The target is a bacterial DUF1330 domain-containing protein.

Target sequence: MTAYLIVNYDVDNPELYGEYQQGAGPALKIGTDCKLLVLDGDSTQVEGEGAGKQTVVLEFESMEKAKEIYESGEYQAVVGKRHDATSKHFAVLVNGFG

Starting nanobody, numbered sequentially along the chain: QVQLQESGGGLVQPGGSLRLSCAASGFTIERLFLYWVRQAPEKGLEWVSTIMGPRGNKYYKDSVKGRFTVSRDNAKNTLYLQMNSLKPEDAAQYYCATIGYEEGAKAYRGQGTQVTVSS

In silico complex, binder last:
């Protein structure tokens, strides 16, 4: 069953976020082990408060694969840079219908 | 093939202006984070400016705010850096950079263009 990593945040420190991006793309194996469905730096908040402008959605073949990649040593080595460079963030792993 | 190619560098006097260009091929730049970085002799890479997202949100290193302007032309798939009121400390090799996703996530940086500021 497909799974998705959905993240949303504001980028406060573009320099540090760039360092994160350089490491995160390869660490998340984007293009081989997951598919980049959304990279939107100008997200529109339609309800509530507190949404960031940056949204990323990655599609994985399964929840097990998504957790493996998220928890991998490679990704965990760089994820702190994202945390330090952003605000208003959430990150969720979700099951798809298929 | 994904490529970035910088141009527009040159020799100017202090207080002068230059406009750098970064032409992208093999991918569309509109939705990506695009960076200008620079390197002076015997120094590491220094972040200068970022433009990101479809609306082109812009960010600058403090030392260049008010003097440099980053922009892009999505129809030409080209990133620009307008540099005004240039100072000797701005002299460096300037590069544009991004992460592209066309062939997996990969970092791209051009060959750079030299900016020299001298009397």
């Amino acid at each position: 069953m497909t799974a998705y990593l959905i993240v949303n945040y504001d980028v406060d420190n573009p320099e540090l976020y760039g360092e994160y991006q350089q490491g995160a793309g390869p660490a998340l194996k984007i293009g081989t082990d997951c598919k980049l469905l959304v990279l939107d730096g100008d997200s529109t908040q339609v309800e509530g408060e507190g949404a960031g402008k940056q949204t990323v959605v990655l599609e994985f073949e399964s929840m097990e694969k998504a957790k493996e990649i998220y928890e991998s040593g490679e990704y965990q080595a760089v994820v702190g840079k994202r945390h330090d460079a952003t605000s208003k963030h959430f990150a969720v792993l979700v099951n798809g219908f298929g | 093939q994904v490529q970035l190619q910088e141009s527009g560098g040159g020799l100017v006097q202090p207080g002068g202006s230059l406009r750098l260009s970064c032409a992208a091929s093999g991918f569309t730049i509109e939705r990506l984070f695009l960076y200008w970085v620079r390197q002076a002799p015997e120094k590491g890479l220094e972040w200068v400016s970022t433009i990101m997202g479809p609306r082109g949100n812009k960010y600058y290193k403090d030392s260049v705010k008010g003097r440099f302007t980053v922009s892009r032309d999505n129809a030409k798939n080209t990133l620009y850096l307008q540099m005004n009121s240039l100072k000797p400390e701005d002299a460096a090799q300037y590069y544009c950079a991004t992460i592209g996703y066309e062939e997996g996530a990969k970092a791209y940086r051009g060959q750079g263009t030299q900016v020299t500021v001298s009397s």

All structures and effects on binding below are computed, so treat them as plausible estimates rather than measurements.

In the binder's CDR2 loop, Met52 rests against target Val11, and Pro54 against target Asp42. What do M52Y and P54A do together?

Prediction: The pair is expected to enhance affinity, and this variant becomes the working design. Tyr52 meets target Gly41, while the backbones of Ala54 and Arg55 hydrogen-bond to target Asp42. Binder Tyr35 and Tyr59 gain bonds to the target backbone at Gly18 and Val11, respectively. The added bonds probably help, though neither change can be credited alone.

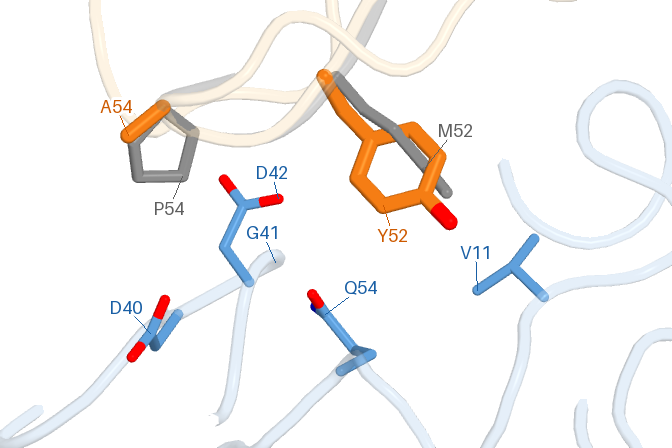
M52Y and P54A near target Val11, Gly41 and Asp42, with old side chains gray, new ones orange and target residues blue. The close-ups each come from a single predicted structure, whose polar contacts are dashed; some don't hold up in repeat predictions, and the text doesn't count them.

Binder Ala54 and Asn57 both hydrogen-bond to target Asp42, and Asn57 also to the backbone of target Gly41. What follows from A54P with N57T?

Prediction: A large reduction in affinity is expected. Pro54 touches Asp42 without bonding, Thr57 makes no lasting contact, and binder Tyr35 loses its bond to target Gly18. Binder Arg55 also approaches target Lys53, so repulsion between positive charges may compound the lost bonds.

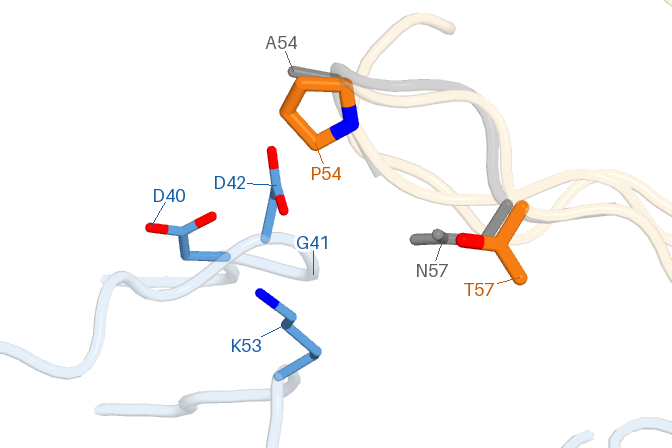
A54P and N57T near target Gly41, Asp42 and Lys53.

What about A54P alone, replacing the alanine whose backbone bonds to target Asp42?

Prediction: This is expected to reduce affinity, though less severely. Pro54 lies against Asp42, but that hydrogen bond is gone, as is the one from binder Tyr35 to target Gly18. Proline has no backbone NH to donate, a likely handicap in this pose.

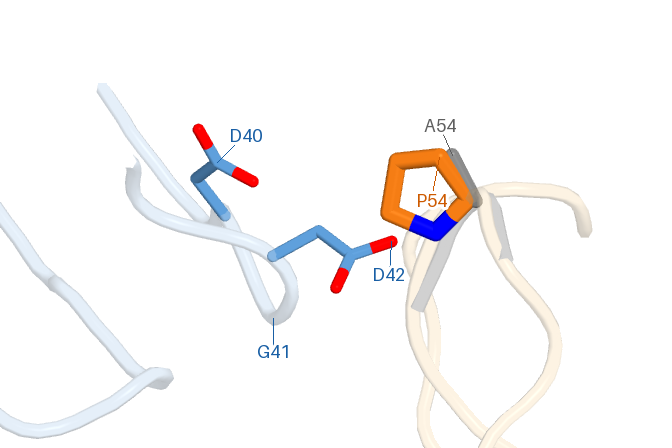
A54P beside target Asp40, Gly41 and Asp42.

Ala107, in the binder's CDR3 loop, only grazes target Gln22. How does A107E fare?

Prediction: In this working design, it is expected to reduce affinity sharply. The variant cannot be placed reliably on the target, so no contacts explain the result.

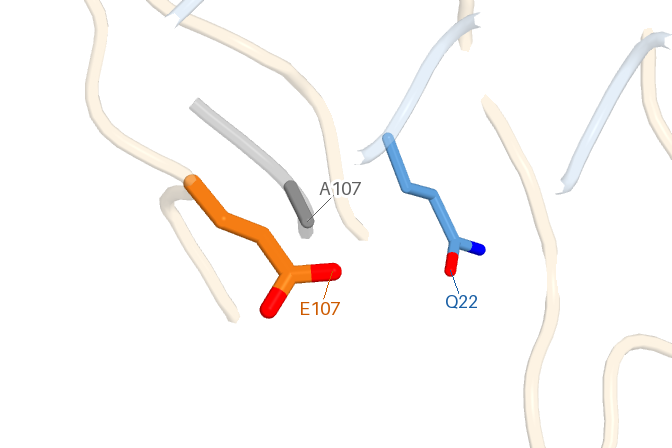
A107E beside target Gln22.

Gly53 in CDR2 lightly brushes target Gly41 and Asp42. What happens when G53Q gives it a side chain?

Prediction: The change is expected to reduce affinity. Gln53 makes fuller contact with both residues, but binder Ala54 and Arg55 lose their backbone bonds to Asp42. Glycine may allow the loop shape those bonds need.

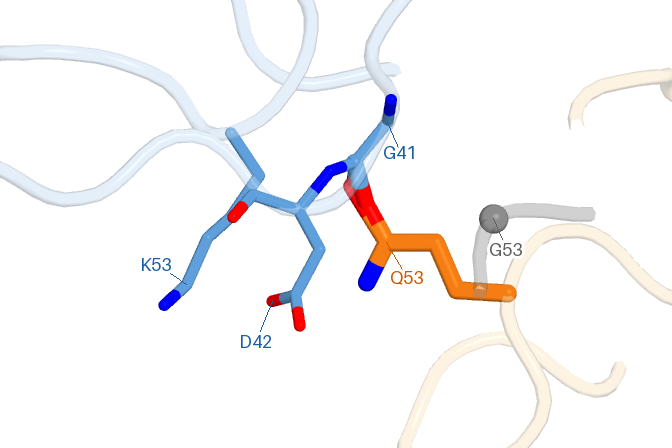
G53Q near target Gly41, Asp42 and Lys53.

In CDR3, Tyr101 lies against target Ile30, Leu36 and Leu39. Ala105 touches target Gly25 and shares a backbone hydrogen bond with Ile30, while Ala107 grazes target Gln22. What do Y101V, A105V and A107S do?

Prediction: Together they are expected to reduce affinity greatly, and no dependable pose emerges. Valine may be too short to cover the hydrophobic patch from position 101, or too bulky at 105, but the effects cannot be separated.

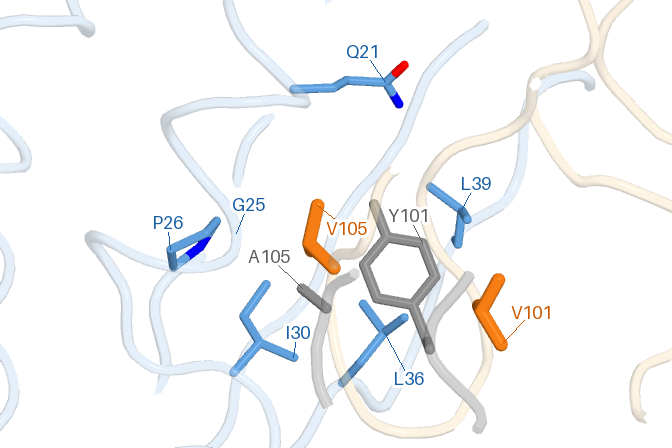
A105V and Y101V laid onto the earlier pose, near target Gly25, Ile30, Leu36 and Leu39.

Binder Tyr35, in CDR1, hydrogen-bonds to target Gln21 and the Gly18 backbone. In CDR2, Thr50 touches target Pro14, and Gly53 brushes target Gly41 and Asp42. What comes of Y35T, T50L and G53L?

Prediction: Much lower affinity is expected, with the binder's placement uncertain. Threonine probably cannot reach tyrosine's partners, and leucine at 53 may disturb the loop as glutamine seems to, though no single cause is isolated.

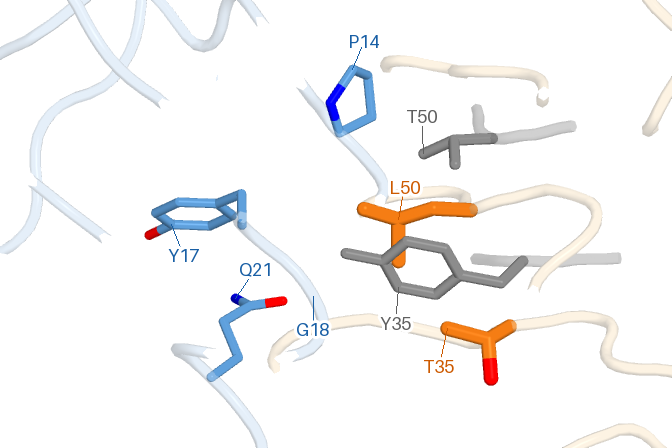
Y35T and T50L near target Pro14, Gly18 and Gln21.

Arg31 in CDR1 skims target Leu39 and Asp40, while binder Asn57 hydrogen-bonds to target Gly41 and Asp42. How do R31I and N57F affect binding?

Prediction: They are expected to reduce affinity. Ile31 hardly reaches Leu39, and Phe57 leans on target Asp42 and Lys53 without asparagine's bonds. Binder Ala54 also loses its bond to Asp42, suggesting that nonpolar contact is a poor substitute along this polar loop.

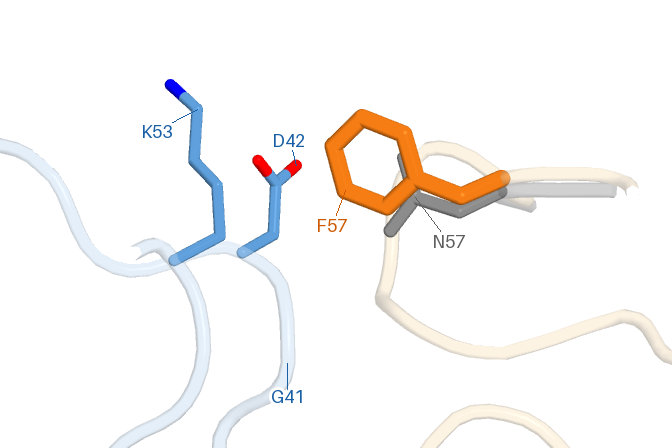
N57F beside target Gly41, Asp42 and Lys53.

Leu32 in CDR1 makes only glancing contact with target Leu39. What does L32W do?

Prediction: Tryptophan is expected to reduce affinity steeply, leaving no trustworthy pose. Its large rings might distort CDR1, but the contacts do not establish a cause.

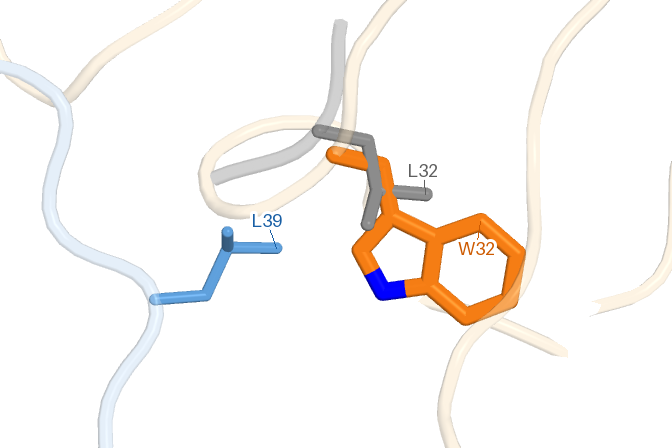
L32W laid onto the earlier pose, beside target Leu39.

Binder Phe33 sits among target Val11, Tyr17, Gln21 and Gln54, while Arg31 skims target Leu39 and Asp40. What about R31Y with F33Y?

Prediction: This variant is expected to reduce affinity greatly, and its binding geometry is unresolved. An added hydroxyl may fit poorly in the space around position 33, although R31Y could also be responsible.

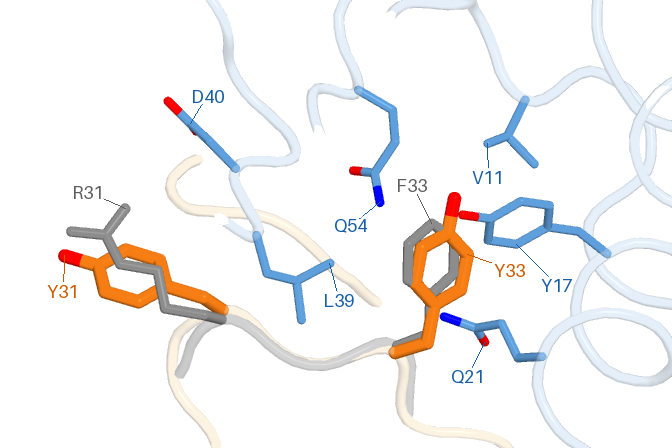
F33Y and R31Y laid onto the earlier pose, near target Val11, Tyr17, Gln21 and Leu39.

Binder Arg55 touches target Asp42 and bonds to it through the backbone. Binder Ala105 touches target Gly25 and bonds to the Ile30 backbone. What results from R55G and A105G?

Prediction: A steep drop in affinity is expected, with no reliable arrangement of the complex. The glycines remove side-chain contacts and may loosen both CDR2 and CDR3.

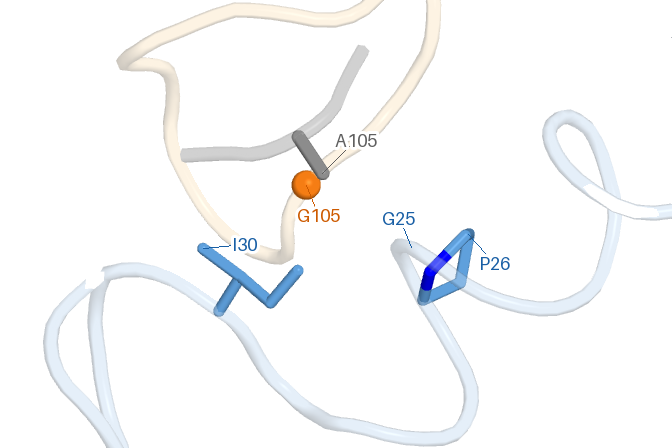
A105G beside target Gly25, Pro26 and Ile30.

Suppose A105G, at that same contact with target Gly25 and Ile30, comes instead with R31K, where arginine skims target Leu39 and Asp40. What then?

Prediction: This pair is also expected to reduce affinity sharply, again without a dependable pose. R31K preserves the charge, so suspicion falls on the shared A105G, though neither is tested alone.

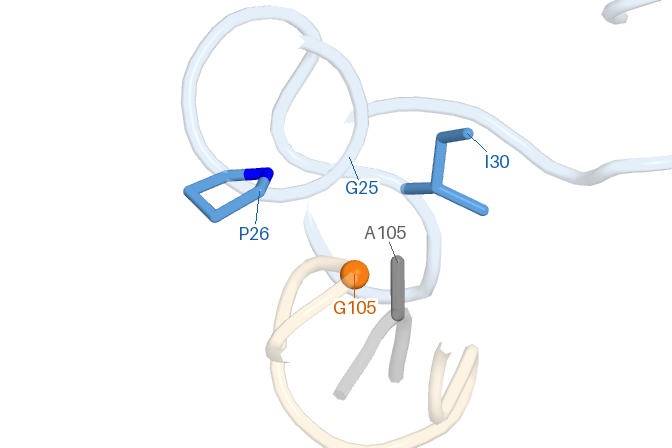
A105G near target Gly25, Pro26 and Ile30.

Binder Phe33 contacts target Val11, Tyr17, Gln21 and Gln54. Binder Ala54 and Asn57 bond to target Asp42, and Asn57 also to Gly41. What happens with F33I, A54P and N57T?

Prediction: The combination is expected to enhance affinity and becomes the working design. The binder shifts, placing Ile33 against target Gln21 and Leu39, and Pro54 against target Asp40. Thr57 hydrogen-bonds to Asp42 and the Gly41 backbone. Binder Tyr52 gains contact with Leu39 and a bond to target Gln54, while binder Tyr35 trades its bonds to target Gly18 and Gln21 for one to Gln22.

Only F33I separates this variant from the unfavorable A54P and N57T pair. The smaller side chain probably permits a pose that suits the other two changes.

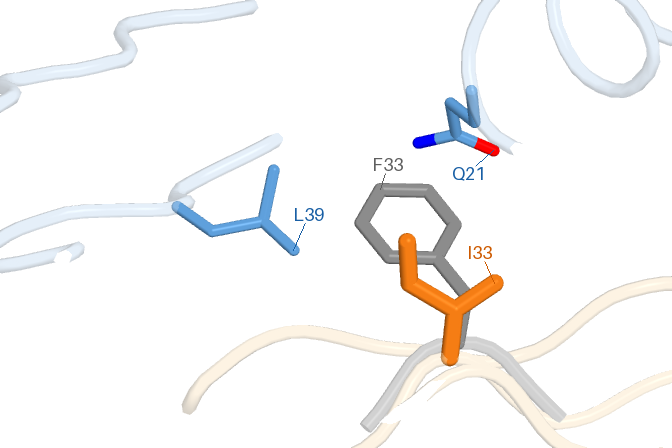
F33I near target Gln21 and Leu39, with the old binder laid onto the new pose.

Binder Ile33 now touches target Gln21 and Leu39, Tyr52 touches target Leu39 and bonds to Gln54, and Thr57 bonds to target Gly41 and Asp42. How do I33Y, Y52R and T57L fare?

Prediction: They are expected to reduce affinity severely, and no credible pose is found. Added bulk at 33, a charge beside hydrophobic Leu39 and the loss of threonine's hydroxyl could each contribute.

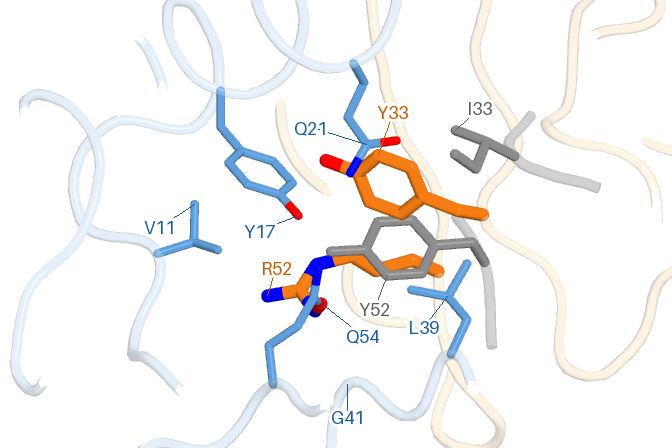
Y52R and I33Y near target Gln21, Leu39, Gly41 and Gln54.

Binder Ala107 has no consistent target contact in the current working design. What does A107E do here?

Prediction: This time it is expected to enhance affinity, and it joins the working design. Glu107 reaches target Gln22. The same change is strongly unfavorable before the binder shifts, so the new pose probably gives this longer, polar side chain a useful position.

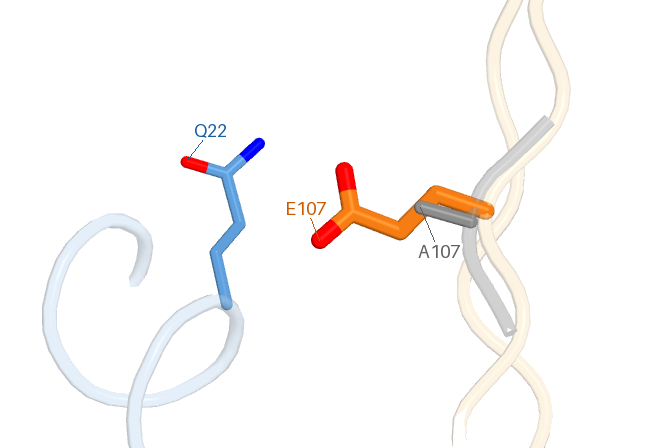
A107E next to target Gln22.

Binder Arg55 now forms a salt bridge with target Asp40, rests on target Asp42 and bonds to its backbone. What is the effect of R55G?

Prediction: A large reduction in affinity is expected. Gly55 scarcely touches Asp42, and binder Ile33, Tyr52 and Pro54 lose their packing against target Gln21, Leu39 and Asp40, respectively. A new hydrogen bond from binder Glu107 to target Gln22 does not compensate. Arginine likely anchors CDR2 to this acidic stretch.

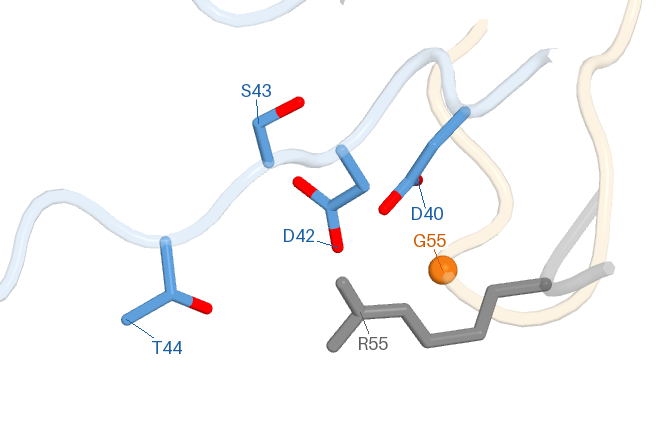
R55G near target Asp40, Asp42, Ser43 and Thr44.

Binder Tyr52 touches target Leu39 and hydrogen-bonds to Gln54, while Gly104 in CDR3 shares a backbone bond with target Gly31. What do Y52F and G104E bring?

Prediction: The two are expected to reduce affinity greatly. Phe52 contacts target Leu39, Gly41 and Gln54 but has no hydroxyl to bond with. Glu104 merely brushes target Ile30, Gly31 and Thr32, without the backbone bond, and binder Thr57 loses its bond to Gly41. The missing bonds probably matter, though each change's share is unknown.

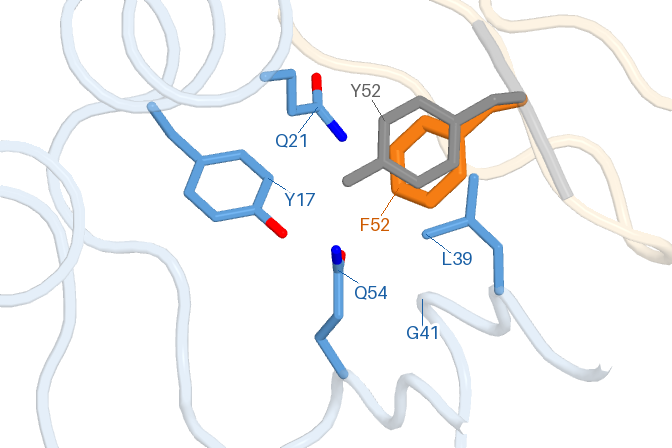
Y52F near target Leu39, Gly41 and Gln54.

The best design overall carries F33I, M52Y, N57T and A107E, with position 54 back at proline. Together these changes are expected to enhance affinity greatly over the start, and the interface is modelled with confidence.

Final sequence: QVQLQESGGGLVQPGGSLRLSCAASGFTIERLILYWVRQAPEKGLEWVSTIYGPRGTKYYKDSVKGRFTVSRDNAKNTLYLQMNSLKPEDAAQYYCATIGYEEGAKEYRGQGTQVTVSS

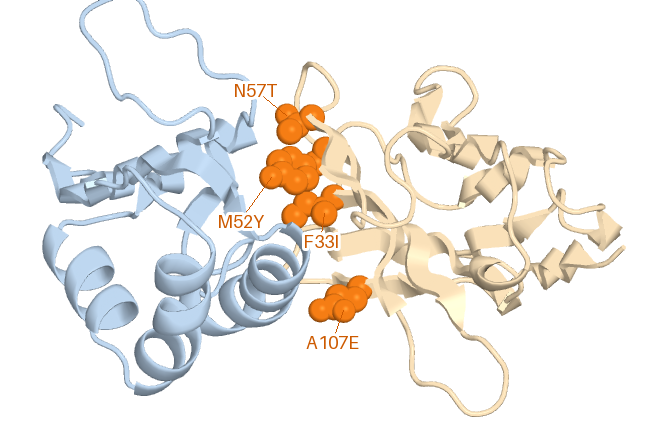
The whole final complex, with the target pale blue, the binder pale orange and side chains that differ from the start as orange spheres.

The predictions favor a binder that meets the target's acidic stretch from Asp40 to Asp42 with a positive arginine at 55 and a small hydrogen-bonding side chain at 57. Beside target Leu39, they favor a compact hydrophobic residue at 33, in company with Pro54 and Thr57, and a tyrosine at 52 that can bond to target Gln54.

In CDR3, the favored design covers target Ile30 and Leu36 with aromatic Tyr101 and keeps Gly104 and Ala105 for backbone bonds to the target loop. Binder Tyr35, Ile99 and Glu107 engage target Gln22, while binder Trp47 and Tyr59 lay their rings on target Pro14.

The predictions disfavor added bulk at binder positions 32 and 53, glycine at 55 and possibly 105, and variants that trade hydrogen bonds for simple contact. Preferences at 54, 57 and 107 appear to depend on the pose, so a change rejected there deserves another test once the binder shifts.